# Nanobody substitutions against a DUF3108 protein

The target was a DUF3108 domain-containing protein from Streptosporangiaceae.

Target sequence: MSSRYRHGVIHYMGDGVGVRGREEWTLTAAEDGTRTLRAHCRMFDTDIERDVVHTASAGFRPLRSFVSHRVGGAFLGEGWFVFGEDTLESELLLRDEGRVSQRVPLAGPPPFFVPHAVCCDAWIVPAYDLAAGGPQPLTGGFRSSPRPNGATGPYADELGDLTATLVGEETITVPAGTFPTRHFLLTSDGGAEEHLWTSTDGDWLLIRLRSDRLSSSYELVELRDGG

Starting nanobody, numbered sequentially like the target: QVQLQESGGGLVQPGGSLRLSCSASGSSIRFFIMGWYRQALGKQRELVANINRIGRTYYIDSVKGRFTISRDNAKNMVYLQMNSLKPEDTAVYFCNAIEIDPEDEDGYTRYWGQGTQVTVSS

Predicted starting complex, target first:
């Protein structure tokens, strides 16, 4: 399989306020099946910026990530994450704490890592067993911030229980075009629900995400393939 | 807490200009991210322009090059200069202030003005 390069733009939308942010991402798919998403994220109303590089294996398991945060143009923190066989290791530079290292023991390989670029949220669901169907727990995932806006840290934080359910396959239209998708329901602790529509082309691209908890929606507004 | 009062709306022909003003009281706007939103009849409110505390701006695509947001912290004023107005710009325009919680960067409070009508028609 030859390498692929893809580029997209996602709009962040808030209930009652419209488009409030934007994320430009690129995807490089290597010959060995590894994939790297690179994203620049900006919230226009709260002036949060995030830069993300996230690499997953051919099976969409996290291998390594980098996350950098700014608010109002001022540095808050950045970190490098490496997912080994039995540990997650991080090296961080945080505005208020300076240099910090983490070594987090793993009970098993994490199914995903959420670095708070929403294009990367679509890579939660490759861990779902399509053949089995029904509600499935996805346990042992990690995120780079426990806060909803992703503006703290970054540091390794284990995500609580998450249940994924394939609602079905459907074709949806977003500003970037009309796409066949897999529609997932994600349910977290306390019953909070998110709906995630991903591409069916093997790259698991985010086409749409809806979070009722955050009163927000995310849609792909541009998609370009390159060479 | 801050109170916001818009002015400068009105009726204008296509291609014309208006300057909206937002007067703030109760607090200095230097602590806030300031913005303009608009709501056309039958539509959801949408962001038009934002300006952060150090003057960094954002505009939606449909107004880029035609609208300019600015702030005067000394006078506690925010402005929206609207040039080359189109019928599609017809809406109620709202001034908005965002106060970031200094103890929790996830938290913020929005303050809204009452709105001023802009009508662009031939």

All structures and changes in binding came from prediction, not experiment.

## Round 1: R56F+Y58K

In the binder's CDR2, Arg56 formed salt bridges with target Asp47 and Glu49 while lying against Arg42, and Tyr58 packed on target Phe44. Replacing both was predicted to be severely damaging. No reliable pose emerged, and the starting design remained the template. Losing the charge pairing, the aromatic packing or both could have been responsible.

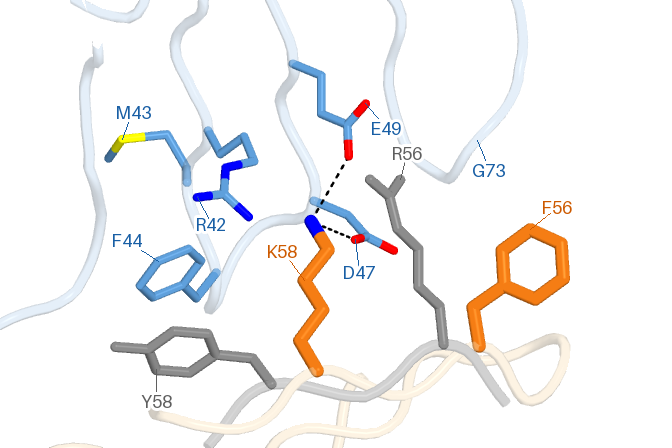
R56F+Y58K near target Arg42, Phe44, Asp47 and Glu49, with old side chains gray, new ones orange and target residues blue. Throughout, dashed lines are the polar contacts of just the one model drawn; the description keeps to bonds found in a majority of the models.

## Round 2: N50Q

Asn50, in CDR2, hydrogen-bonded to the backbone of target Phe44. Glutamine scored far below the template and was dropped, with no convincing placement of the nanobody. It offered the same amide on a longer arm, suggesting that reach mattered here.

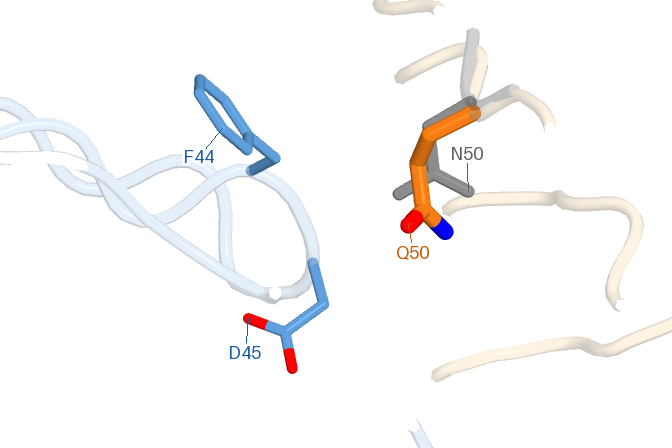
N50Q beside target Phe44 and Asp45.

## Round 3: N50I+Y58D

Both original residues engaged target Phe44, Asn50 through its backbone and Tyr58 by packing. The pair was computed to be highly unfavorable and was discarded. The pose was again uncertain, but isoleucine lacked a hydrogen-bonding side chain and aspartate was a poor partner for a phenyl ring.

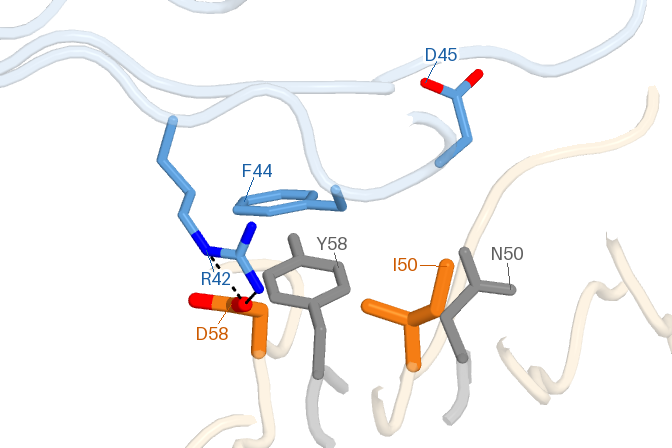
N50I+Y58D with target Arg42, Phe44 and Asp45.

## Round 4: I100M+D106N

In CDR3, Ile100 rested on target Thr46, and Asp106 on the target loop from Arg147 to Asn149. This variant was predicted to bind better and became the template. Met100 stayed on Thr46, while Asn106 only grazed target Asn149 and Leu214. Binder Asn50 gained a hydrogen bond to the target's Asp45 backbone, and binder Ile98 reached Thr46. A slight resettling of the interface may have helped, though neither substitution could be credited alone.

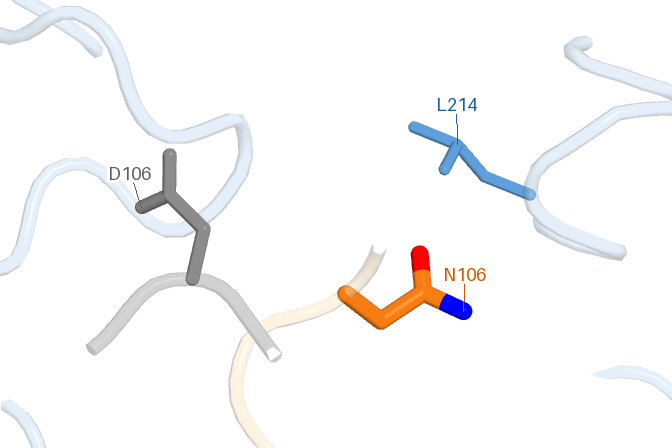
D106N near target Leu214, with the old binder superimposed on the new pose.

## Round 5: I33F+E105R

Ile33 in CDR1 packed on target Thr46, and Glu105 in CDR3 now formed a salt bridge with target Arg213. The combination was predicted to be very harmful and was not kept. Phe33 still met Thr46, but Arg105 merely brushed the target's Arg147 loop, and binder Pro102 lost its backbone hydrogen bond to Arg147. Charge reversal near target arginines and extra bulk at 33 were both plausible causes.

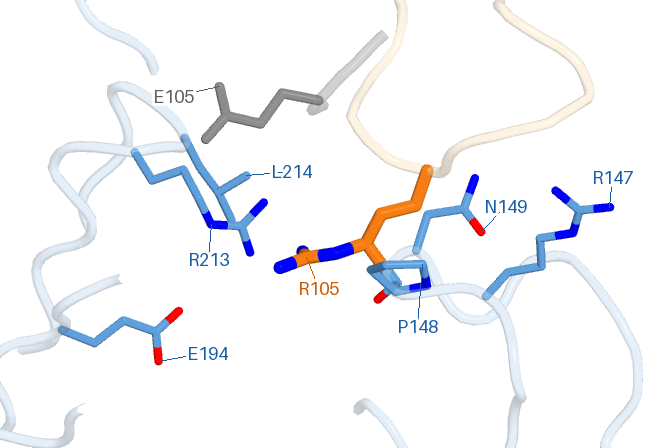
E105R near target Arg147, Pro148, Asn149 and Arg213, with the old binder overlaid on the new pose.

## Round 6: I33H

Ile33, packed against target Thr46, was next changed alone. Histidine scored below the template and was set aside. It kept the packing and added a hydrogen bond to the Thr46 backbone, but binder Arg45 and Asn50 lost bonds to the backbone of target Gly18 and Asp45, respectively. The ring may have fitted only by displacing its neighbors.

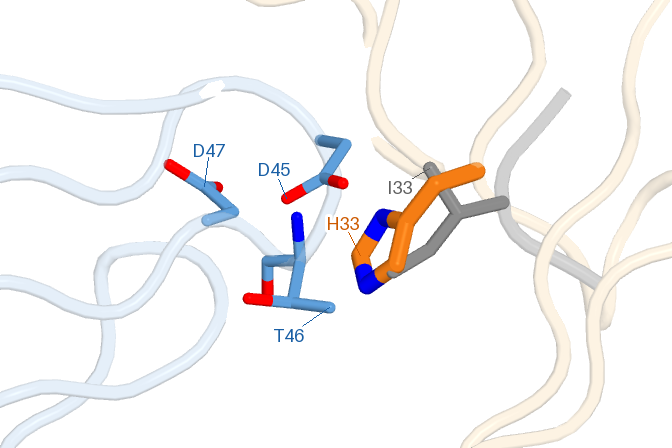
I33H beside target Asp45, Thr46 and Asp47.

## Round 7: N106K

Binder Asn106 made only glancing contact with target Asn149 and Leu214. Lysine was predicted to be advantageous and joined the template. It packed on Leu214, in a target helix, probably because its long aliphatic stem supplied nonpolar surface that asparagine lacked.

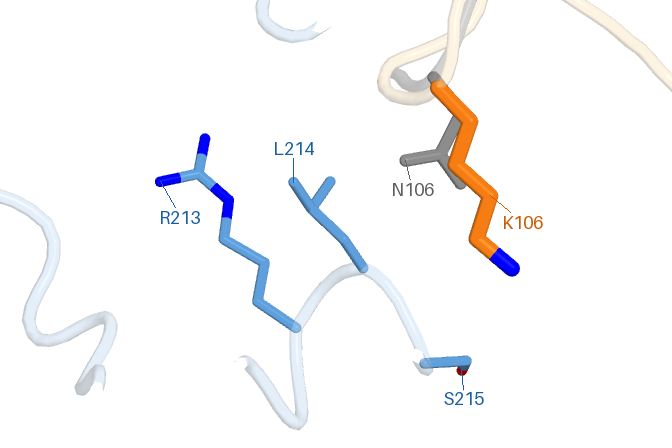
N106K with target Arg213, Leu214 and Ser215.

## Round 8: I33N+Y108E

Ile33 lay on target Thr46, while Tyr108 in CDR3 packed on target Thr46 and Arg20 and hydrogen-bonded to the latter. Together the substitutions were computed to be favorable, and both were carried forward. Asn33 hydrogen-bonded to the backbone of target Asp45 and Thr46, and Glu108 formed a salt bridge with Arg20. Binder Met100 also reached target Ile48, and Lys106 bonded to target Ser215. A compact amide on exposed backbone and an acid facing arginine could each have contributed.

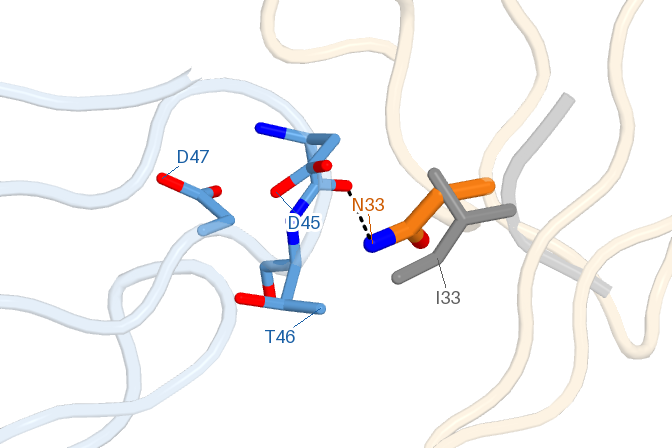
I33N beside target Asp45, Thr46 and Asp47.

## Round 9: R56V+R110L

Binder Arg56 paired with target Asp47 and Glu49. Arg110, in CDR3, paired with target Asp45 and packed on Val17, close to the like charge of Arg20. The double variant was predicted to bind much worse, so both arginines stayed. Neither Val56 nor Leu110 held a stable target contact, and binder Asn50 lost its bond to the target's Phe44 backbone. Stripping the acidic patch of its partners was the likely cost.

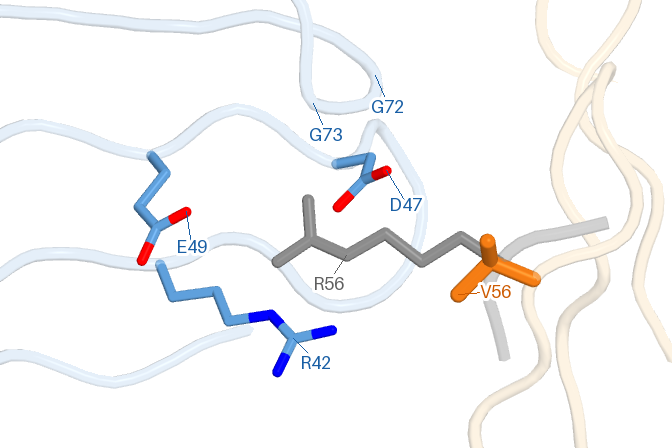
R56V near target Arg42, Asp47 and Glu49.

## Round 10: N52S+I54T

In CDR2, Asn52 hydrogen-bonded to target Asp47, and Ile54 scarcely reached target Gly72. The pair was predicted to be helpful and entered the template. Ser52 packed on Asp47, Thr54 hydrogen-bonded to the Gly72 backbone, and binder Arg56 gained packing on target Gly73. The smaller residues perhaps let CDR2 settle against this glycine loop, although their effects were not separated.

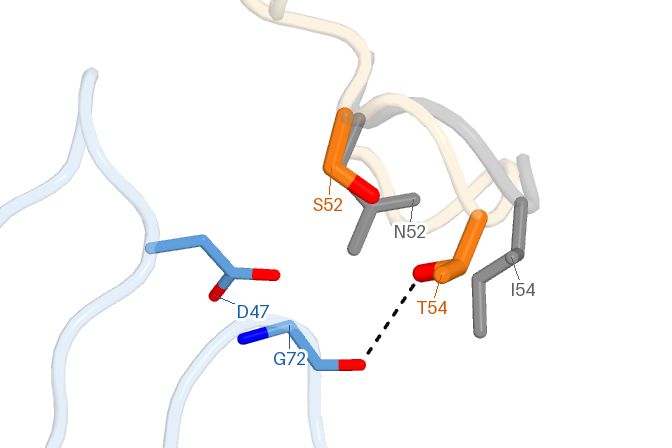
N52S+I54T with target Asp47 and Gly72.

## Round 11: I98H+M100W

In CDR3, Ile98 packed on target Asp45 and Thr46, and Met100 on target Ile48. This variant scored far below the template and was rejected. Trp100 spread across target Thr46, Ile48, Val71 and Ala151, but His98 retained only Asp45. Binder Asn33 and Asn50 lost their bonds to the backbone of Thr46 and Asp45, respectively, suggesting that the rings had disturbed the fit around that loop.

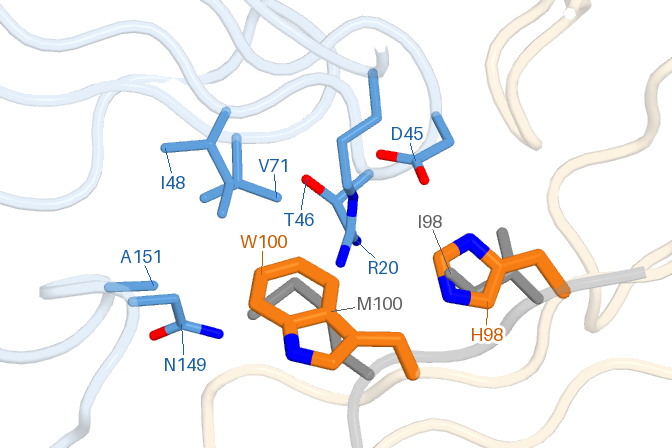
I98H+M100W among target Asp45, Thr46, Ile48, Val71 and Ala151.

## Round 12: N33L

Binder Asn33 hydrogen-bonded to the backbone of target Asp45 and Thr46. Leucine was predicted to be strongly damaging, and asparagine was retained. Leu33 only packed on Thr46, while binder Thr54 lost its bond to target Gly72 and Arg56 its salt bridge with target Glu49. Since leucine was similar in shape, this pointed to the amide as an anchor that also steadied CDR2.

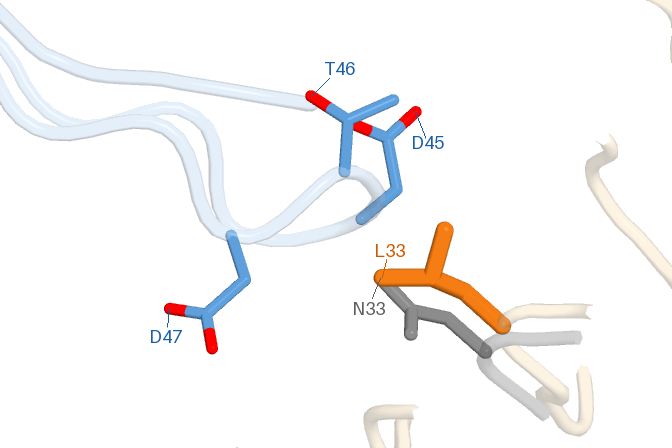
N33L beside target Asp45, Thr46 and Asp47.

## Round 13: R56I+I98S

Besides its salt bridges with target Asp47 and Glu49, binder Arg56 lay on target Gly72 and Gly73; Ile98 covered target Asp45 and Thr46. Changing both was computed to be very unfavorable, leaving the template intact. Ile56 made only fleeting contacts, and Ser98 hydrogen-bonded to the Asp45 backbone. That bond apparently could not offset the lost salt bridges and packing.

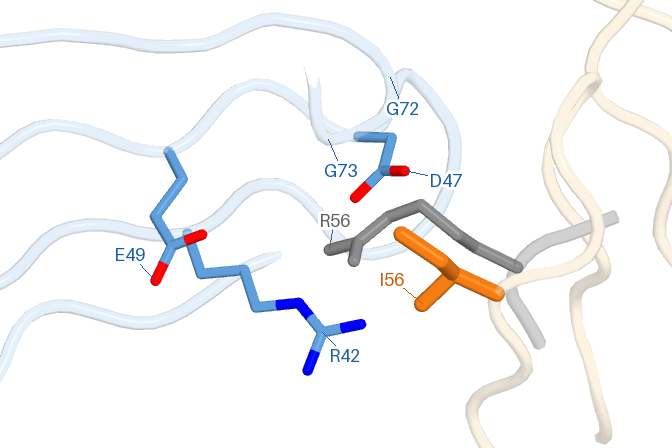
R56I near target Asp47, Glu49, Gly72 and Gly73.

## Round 14: M100L+K106L

Binder Met100 touched target Ile48, while Lys106 packed on target Leu214 and hydrogen-bonded to Ser215. The leucines were predicted to be tolerated but brought no clear gain, so they were not adopted. Leu100 contacted target Thr46, Ile48 and Val71, and Leu106 stayed on Leu214. Aliphatic packing seemed sufficient, unless a gain at one site masked a loss at the other.

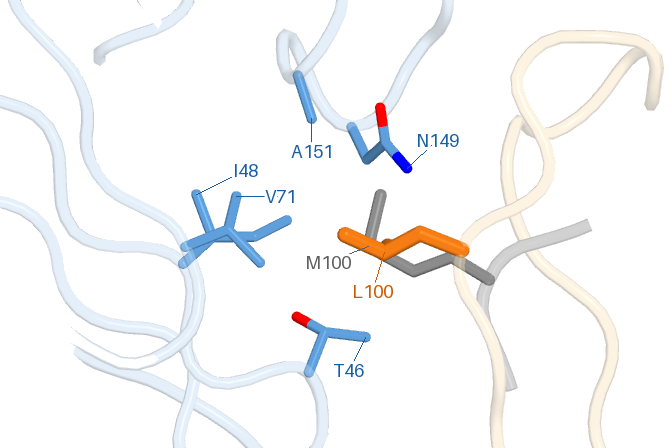
M100L among target Thr46, Ile48 and Val71.

## Round 15: E105S

In this template, binder Glu105 packed on target Arg213 without the earlier salt bridge. Serine was predicted to be harmless, scoring about level, and the template kept glutamate. Ser105 only skimmed target Pro148, Arg213 and Leu214, so the glutamate's contact had probably contributed little.

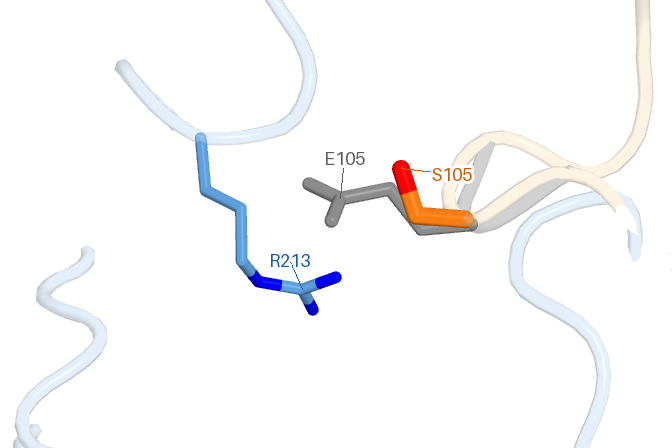
E105S near target Arg213.

## Round 16: T54S+I98W

Binder Thr54 bonded to the backbone of target Gly72, and Ile98 sat on target Asp45 and Thr46. The variant was predicted to bind far worse and was abandoned. No trustworthy pose was available to explain this. Serine preserved the hydroxyl, making tryptophan's bulk the likelier, though unproven, cause.

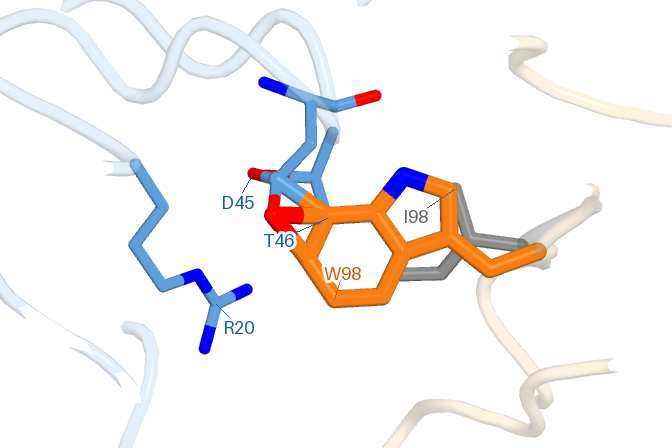
I98W near target Arg20, Asp45 and Thr46.

## Round 17: Y58M+R110H

Binder Tyr58 packed on target Phe44, while Arg110 lay on target Val17 and paired with Asp45. These substitutions were predicted to be highly harmful and were not retained. Met58 still met Phe44, but His110 hardly reached target Arg20 or Asp45, and binder Ile98 slipped off target Thr46. The missing salt bridge was a likely factor, possibly alongside the loss of the tyrosine ring.

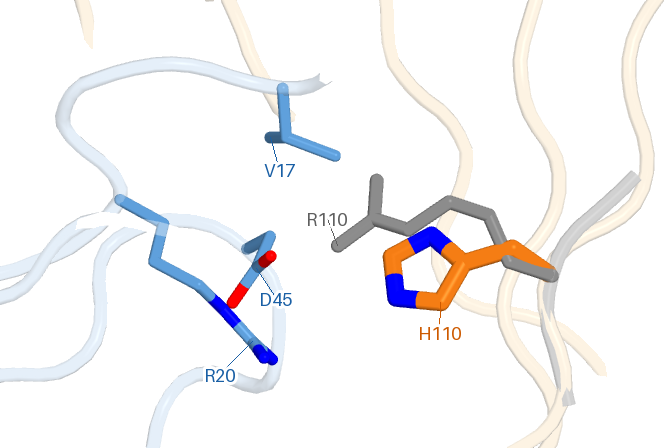
R110H near target Val17, Arg20 and Asp45.

## The final design

The best design was the template from round 10, carrying I33N+N52S+I54T+I100M+D106K+Y108E. It scored far above the starting nanobody, with a confidently predicted interface.

Final sequence: QVQLQESGGGLVQPGGSLRLSCSASGSSIRFFNMGWYRQALGKQRELVANISRTGRTYYIDSVKGRFTISRDNAKNMVYLQMNSLKPEDTAVYFCNAIEMDPEDEKGETRYWGQGTQVTVSS

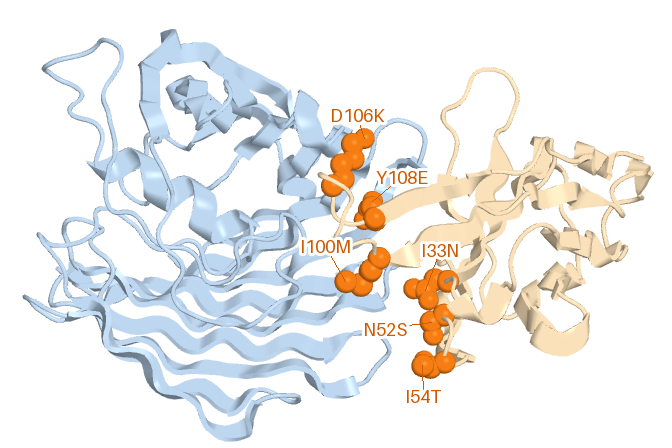
The final complex, with the target pale blue, the binder pale orange and side chains differing from the start as orange spheres.

## What this target wants from a binder

The predictions favored a binder built around the target's Phe44–Asp47 stretch. Asparagines at binder positions 33 and 50 bonded to its backbone, while Tyr58 and Ile98 packed against it. Binder Arg56 and Arg110 met the target acids Asp47, Glu49 and Asp45, and Glu108 faced target Arg20. Small hydroxyl residues at binder 52 and 54 suited target Asp47 and Gly72, and framework Tyr37 and Trp112 covered target Val17.

There was more latitude in parts of CDR3: methionine or leucine at 100 against target Ile48, lysine or leucine at 106 against target Leu214, and glutamate or serine at 105.

The predictions argued against rings or leucine at binder position 33 and against lengthening Asn50. On evidence from paired substitutions only, they also disfavored removing Arg56, Arg110 or Tyr58, replacing Ile98, and placing tryptophan at 100 or arginine at 105. New contacts tended not to pay when they cost existing bonds to the target's backbone.